The target is ribosome-binding factor A from Deferribacterales.

Target sequence: MQETLRTKRFAELIRQEVSNVIRDSVHDPKVKDVVITAVKVNVDLDLARIYWTTYNNDALKGIQAGLERSAGFIRKEILKSVRSKKVPKLEFIIDDSRQEADRIDGLLSLIEKENH

Starting minibinder: SIEEIVDKLYDLAEKDEEKLKEYAKEQFEKLSPIAIYDILVQFLLRAHKEKSLKRAEKLLVAIEVAENILGPSEYFERVKKKTKKVIKRVKKEQ

A model of the two together, with the target as the first chain:
């Protein structure tokens, strides 16, 4: 996605509003574990990719499903607080860079053999 | 896929260093740092398992390509340090 000053400002607004709605209005306990790490919007402002992570690595599929089920509700709540005629579609994408790095570091440690 | 990229890099490392660099540049320009880290570590695992000194040495070339594209990174330093250790160990065992 191309980033401009306009899309960056709108993405930050969406990030704040999504975080607020999840904290204040979403009742699904799995969704409450979510931390929003980044939002990127396209230049047309009709799609927002919402990157998320969690401290609970065992629940990733369940959290993703909960976010997808909640997307319409979250978008509706944002529409109430944002004075735009359009709120973009919300696409939730796991930010697993920390989990991937841990997995890869684990693979690298398998190579560790030293003479004693 | 990461597996396909690792396979191609592994083959080129045996056959043609210049094509290795070209292919690595083409792929790494499209990829995130974490994806590149995954590729480099998978390559090293294979080279270590096969005790291929040549491929381990060529992995340093691929790491340099990644550094030239993305700049320094703790990921690239980790795999580089481990690669150098593998090279030293394989040389002693041969």

Every structure and binding outcome described here is a computational prediction, not a measurement.

## Mutant 1: Ile69→Val

Ile69→Val, in binder helix 4, leaves predicted binding about unchanged. The isoleucine has no consistent partner, and although the pose shifts, the shorter valine only grazes target Lys40. The starting design remains the incumbent.

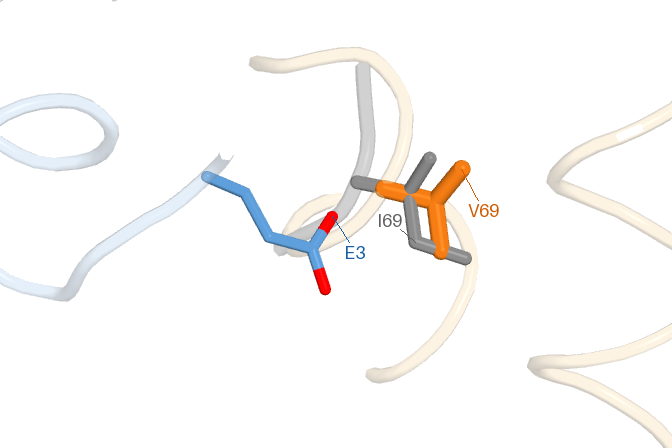
Ile69→Val near target Glu3, with the old binder overlaid on the new pose (old side chain gray, new orange, target residues blue). Throughout, dashed lines are the polar contacts of just the one model drawn; the text counts only contacts that most of the models share.

## Mutant 2: Lys82→Thr

Lys82→Thr, in helix 5, is computed to be neutral and is not kept. Both side chains lie against target Leu108 and Ile111, but the salt bridge to target Glu112 becomes a hydrogen bond. In the shifted pose, binder Tyr37 and Arg78 also reach Leu108, which may offset the lost charge pair.

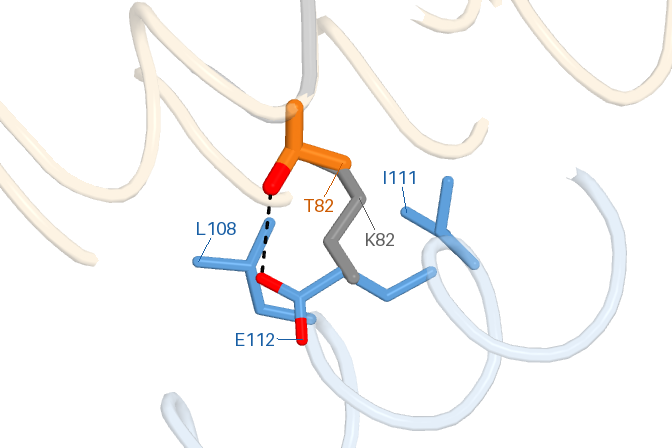
Lys82→Thr beside target Leu108, Ile111 and Glu112.

## Mutant 3: His48→Phe

With His48→Phe in helix 3, computed binding holds level, so the incumbent stays. Phenylalanine keeps histidine's contact with target Ile111 and adds target Glu114. The binder also repositions to meet target Lys8, Glu12 and Tyr51, without a net benefit.

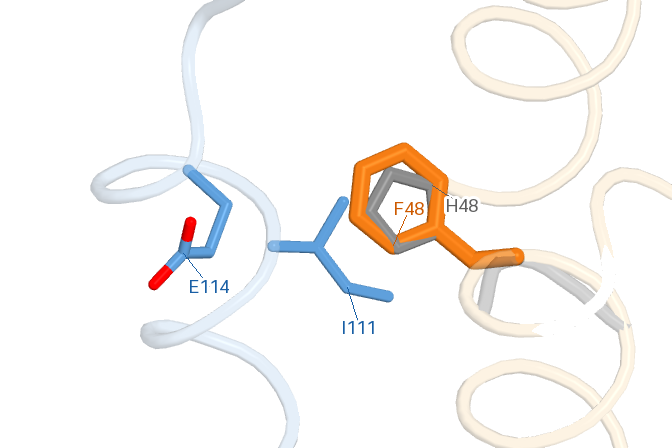
His48→Phe with target Ile111 and Glu114.

## Mutant 4: Asp38→Leu and Leu45→Trp

Together, Asp38→Leu and Leu45→Trp are expected to hurt binding, and both are dropped. In the incumbent's helix 3, Asp38 forms a salt bridge with target Arg103, while Leu45 rests against target Leu107 and Ile111. The mutant cannot be placed reliably. Losing the charge pair or crowding the helix with tryptophan could each be responsible.

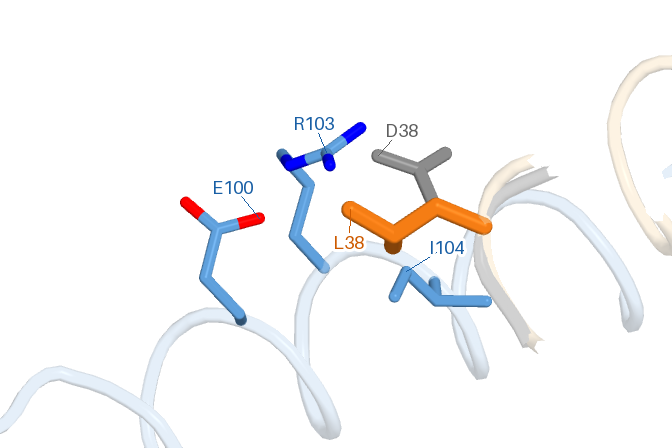
Asp38→Leu overlaid on the earlier pose, with target Glu100, Arg103 and Ile104.

## Mutant 5: Pro33→Tyr and Arg78→Lys

The mutant carrying Pro33→Tyr and Arg78→Lys is predicted to bind more tightly and becomes the incumbent. The contacts do not explain why. Position 33, in helix 3, has no stable partner before or after, and Lys78, in helix 5, simply preserves arginine's salt bridge to target Asp105. Neither change can be credited alone.

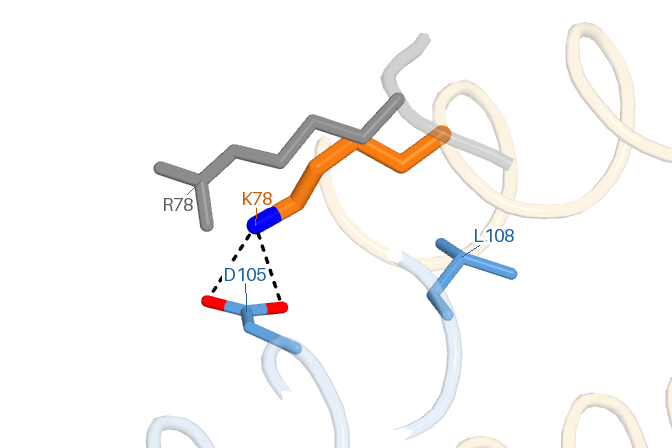
Arg78→Lys with target Asp105 and Leu108.

## Mutant 6: Val79→Trp and Arg89→Asn

Val79→Trp with Arg89→Asn, both in helix 5, sends computed binding sharply down, and the pair is discarded. Val79 only brushes target Leu108, and Arg89 has no lasting contact. Tryptophan may be too bulky for the valine's space, but without a trustworthy pose that is a guess.

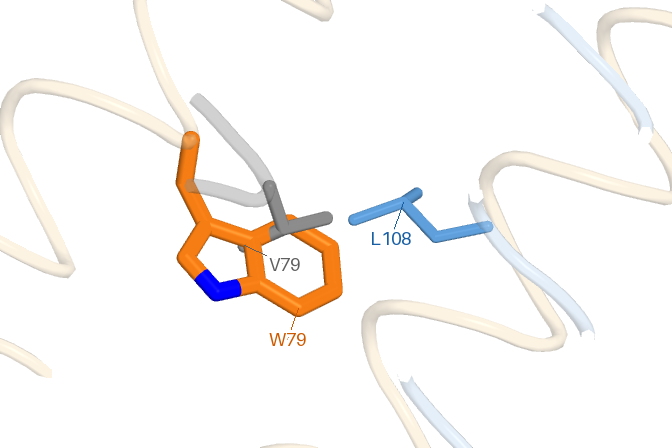
Val79→Trp overlaid on the earlier pose, near target Leu108.

## Mutant 7: His48→Arg

His48→Arg makes no real difference to predicted binding and is not adopted. Arginine gives up the contact with target Ile111 for a salt bridge to target Glu114 and a hydrogen bond to target His116, apparently an even trade.

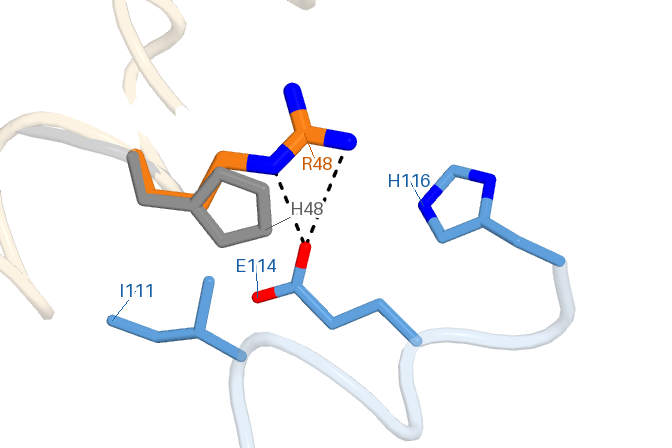
His48→Arg with target Ile111, Glu114 and His116.

## Mutant 8: Ile34→Val and Asp38→Tyr

Combining Ile34→Val and Asp38→Tyr is computed to be unfavorable, so the incumbent stands. Ile34, in helix 3, covers target Glu100, Ala101 and Ile104. Valine offers less surface, and tyrosine cannot replace Asp38's charge opposite target Arg103. Either could matter, though the mutant's placement is too uncertain to tell.

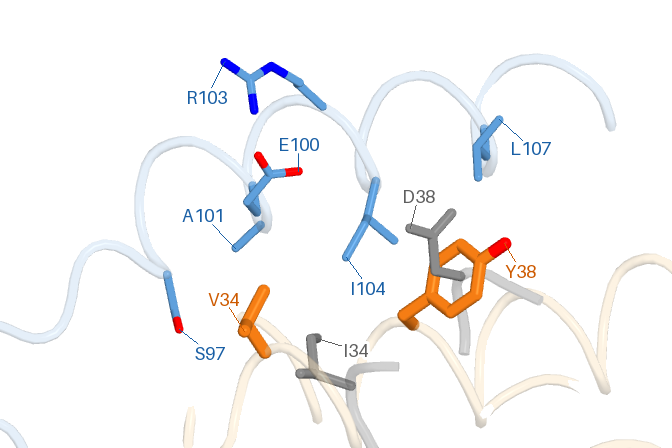
Ile34→Val and Asp38→Tyr among target residues including Glu100, Ala101, Arg103 and Ile104.

## Mutant 9: Asp38→Glu and His48→Thr

After Asp38→Glu and His48→Thr, predicted binding is essentially unchanged, and neither is carried forward. Like aspartate, glutamate pairs with target Arg103, touches target Ile104 and sits near the like charge of target Glu100. Threonine still meets target Ile111. Either acid seems to serve at binder position 38.

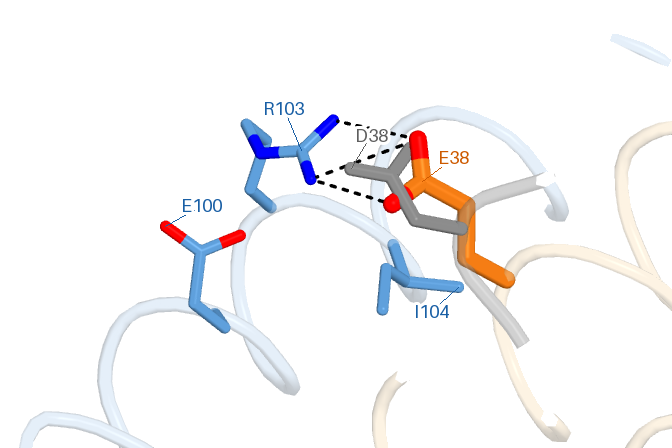
Asp38→Glu with target Glu100, Arg103 and Ile104.

## Mutant 10: Gln42→Tyr

Gln42→Tyr, in helix 3, is expected neither to help nor to hurt, and is left out. Glutamine skims target Arg103 and Leu107, whereas the ring settles against Leu107. Meanwhile binder Ile34 loses target Ile104, perhaps cancelling the gain.

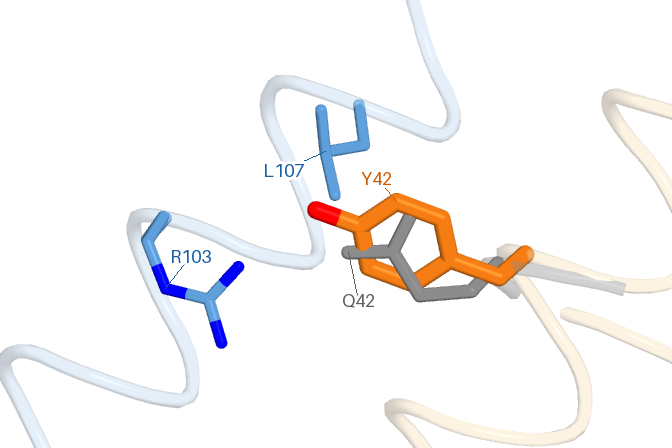
Gln42→Tyr beside target Arg103 and Leu107.

## Mutant 11: Pro72→Trp

Pro72→Trp greatly improves predicted binding, giving a new incumbent. In the loop between binder helices 4 and 5, proline makes no sustained contact. Tryptophan lies against both a target helix (Ala11, Glu12, Arg15) and a target strand (Ile36, Thr37, Ala38), and its backbone hydrogen-bonds to that of target Val39. Binder Tyr33 now reaches target Ala38 and Tyr51, and binder Ile34 adds target Ser97.

The broad indole ring probably suits this site because it can span helix and strand, burying surface on both. Replacing proline also frees a backbone NH for hydrogen bonding.

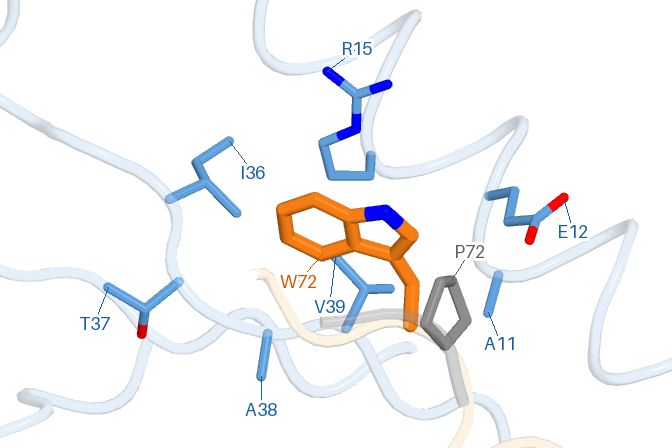
Pro72→Trp with target Ala11, Glu12, Arg15 and Ile36 through Val39.

## Mutant 12: Leu70→Tyr and Tyr75→Gln

With Leu70→Tyr and Tyr75→Gln, the design is predicted to bind far more weakly and is rejected. Tyr70, in helix 4, firms up a marginal contact with target Lys40. In helix 5, however, Gln75 loses tyrosine's hydrogen bonds to target Asp95 and Ser97 and hardly reaches target Ala101. Binder Tyr33 also swaps target Tyr51 for Asp95, and binder Glu74 no longer nestles against target Thr37. Removing Tyr75 looks the likelier cause, but it is not tested alone.

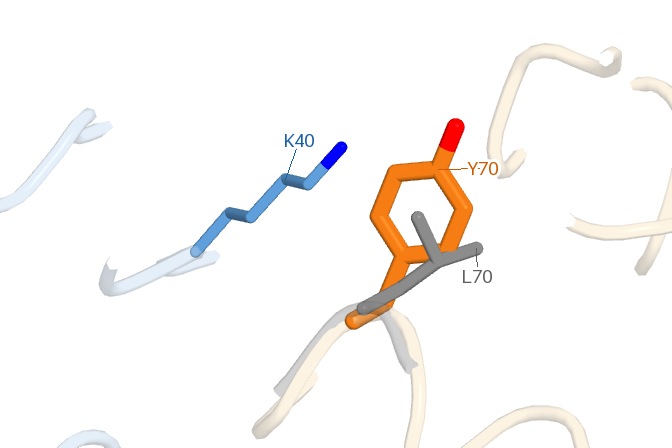
Leu70→Tyr next to target Lys40.

## Mutant 13: Asn68→Asp and Trp72→Val

Asn68→Asp plus Trp72→Val is computed to be strongly unfavorable, leaving the incumbent in place. Asn68, in helix 4, is peripheral to begin with, and neither new residue holds a target contact. The pose moves, separating binder Tyr33 from target Ala38 and Tyr51, and binder Glu67 from target Lys8. Valine is plausibly too small to bridge helix and strand, though the added charge may contribute.

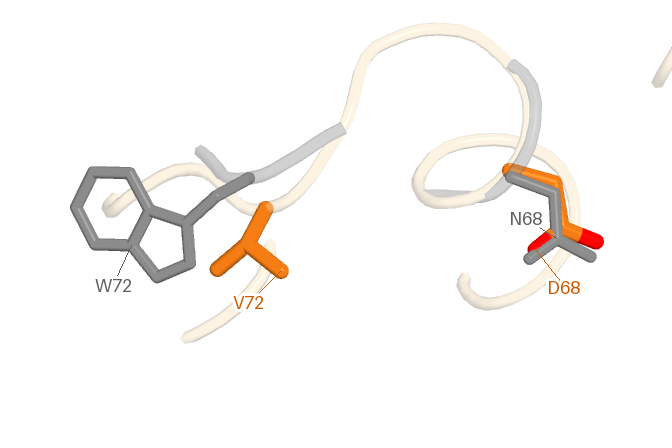
Trp72→Val and Asn68→Asp, with no target residue close enough to draw.

## Mutant 14: His48→Arg and Glu74→Val

With His48→Arg and Glu74→Val, computed binding goes up, and both join the incumbent. Arg48 hydrogen-bonds to target Asn115, replacing histidine's contacts with target Ile111 and Glu114. Val74, in helix 5, retains both the backbone hydrogen bond and the close contact with target Thr37.

Arginine alone is neutral in mutant 7, which hints that valine matters, perhaps as an uncharged neighbor for Thr37. That test uses an earlier incumbent, however, so the credit is uncertain.

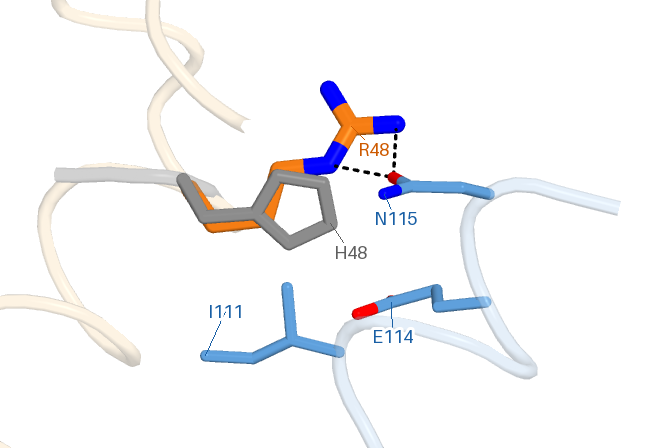
His48→Arg with target Ile111, Glu114 and Asn115.

## Mutant 15: Asp38→Ser and Val74→Pro

Asp38→Ser and Val74→Pro together are expected to hurt binding badly and are set aside. No dependable pose emerges, but chemistry suggests two causes: serine lacks the charge to pair with target Arg103, and proline may disrupt the backbone pairing with target Thr37.

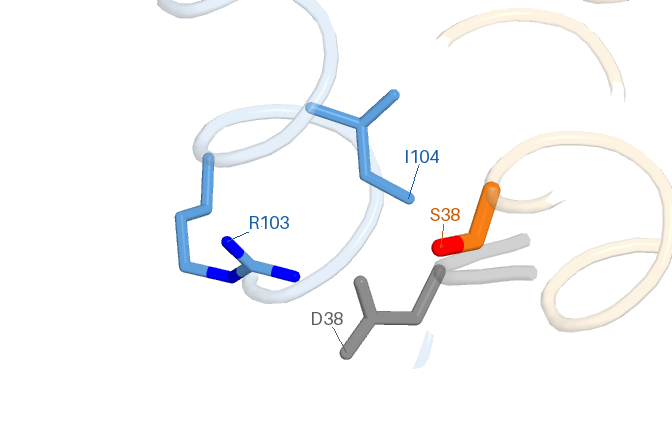
Asp38→Ser with target Arg103 and Ile104.

## Mutant 16: Lys49→Arg and Trp72→Thr

Lys49→Arg with Trp72→Thr leaves predicted binding greatly reduced, and neither is kept. Position 49, in helix 3, loses only a faint contact with target Glu114. Thr72 keeps the backbone bond to target Val39 and hydrogen-bonds to target Glu12, but no longer covers target Arg15 or Ile36 through Ala38. This suggests that the backbone bond cannot substitute for the large ring.

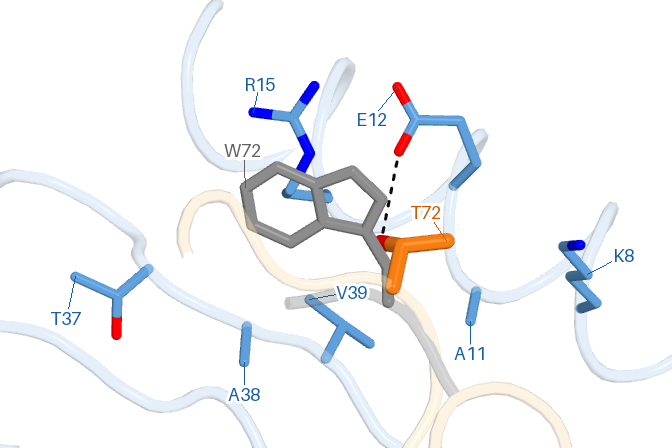
Trp72→Thr among target residues including Glu12, Arg15, Thr37, Ala38 and Val39.

## The final design and what the predictions favor

The best design is mutant 14, which carries Pro33→Tyr, His48→Arg, Pro72→Trp, Glu74→Val and Arg78→Lys. It is predicted to bind far more tightly than the start, with a confidently modelled interface.

Final sequence: SIEEIVDKLYDLAEKDEEKLKEYAKEQFEKLSYIAIYDILVQFLLRARKEKSLKRAEKLLVAIEVAENILGWSVYFEKVKKKTKKVIKRVKKEQ

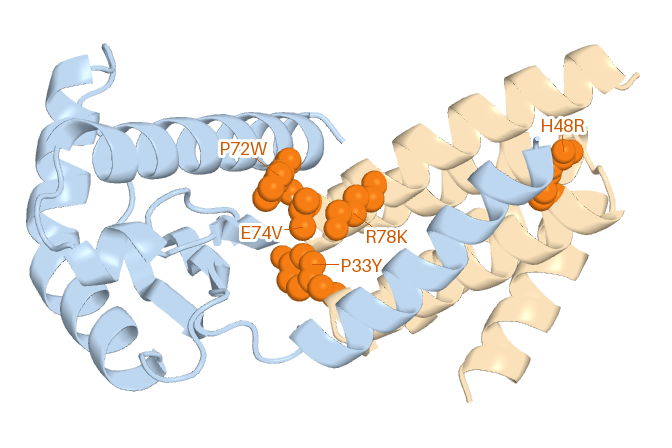
The final complex, with the target pale blue, the binder pale orange and side chains that differ from the start as orange spheres.

The predictions favor a binder that holds two parts of this target. Along the target's C-terminal helix, Ile104, Leu107, Leu108 and Ile111 call for a hydrophobic face, supplied by binder Ile34, Tyr37, Val41, Leu44 and Leu45. Complementary charges border it: an acid at binder position 38 for target Arg103, and a base at 78 for target Asp105. Binder positions 42, 48 and 82 tolerate the alternatives tried.

At the target's strand and neighboring helix, the predictions favor a large aromatic at binder position 72, where tryptophan gives the only gain traceable to a single change. Around it, binder Val74 pairs its backbone with target Thr37, binder Tyr75 hydrogen-bonds to target Asp95, and binder Tyr33 covers target Ala38 and Tyr51.

The warnings all come from paired changes, so each is tentative. In the binder, the predictions argue against a small residue at 72, an uncharged one at 38, proline at 74, glutamine at 75, and tryptophan at 45 or 79.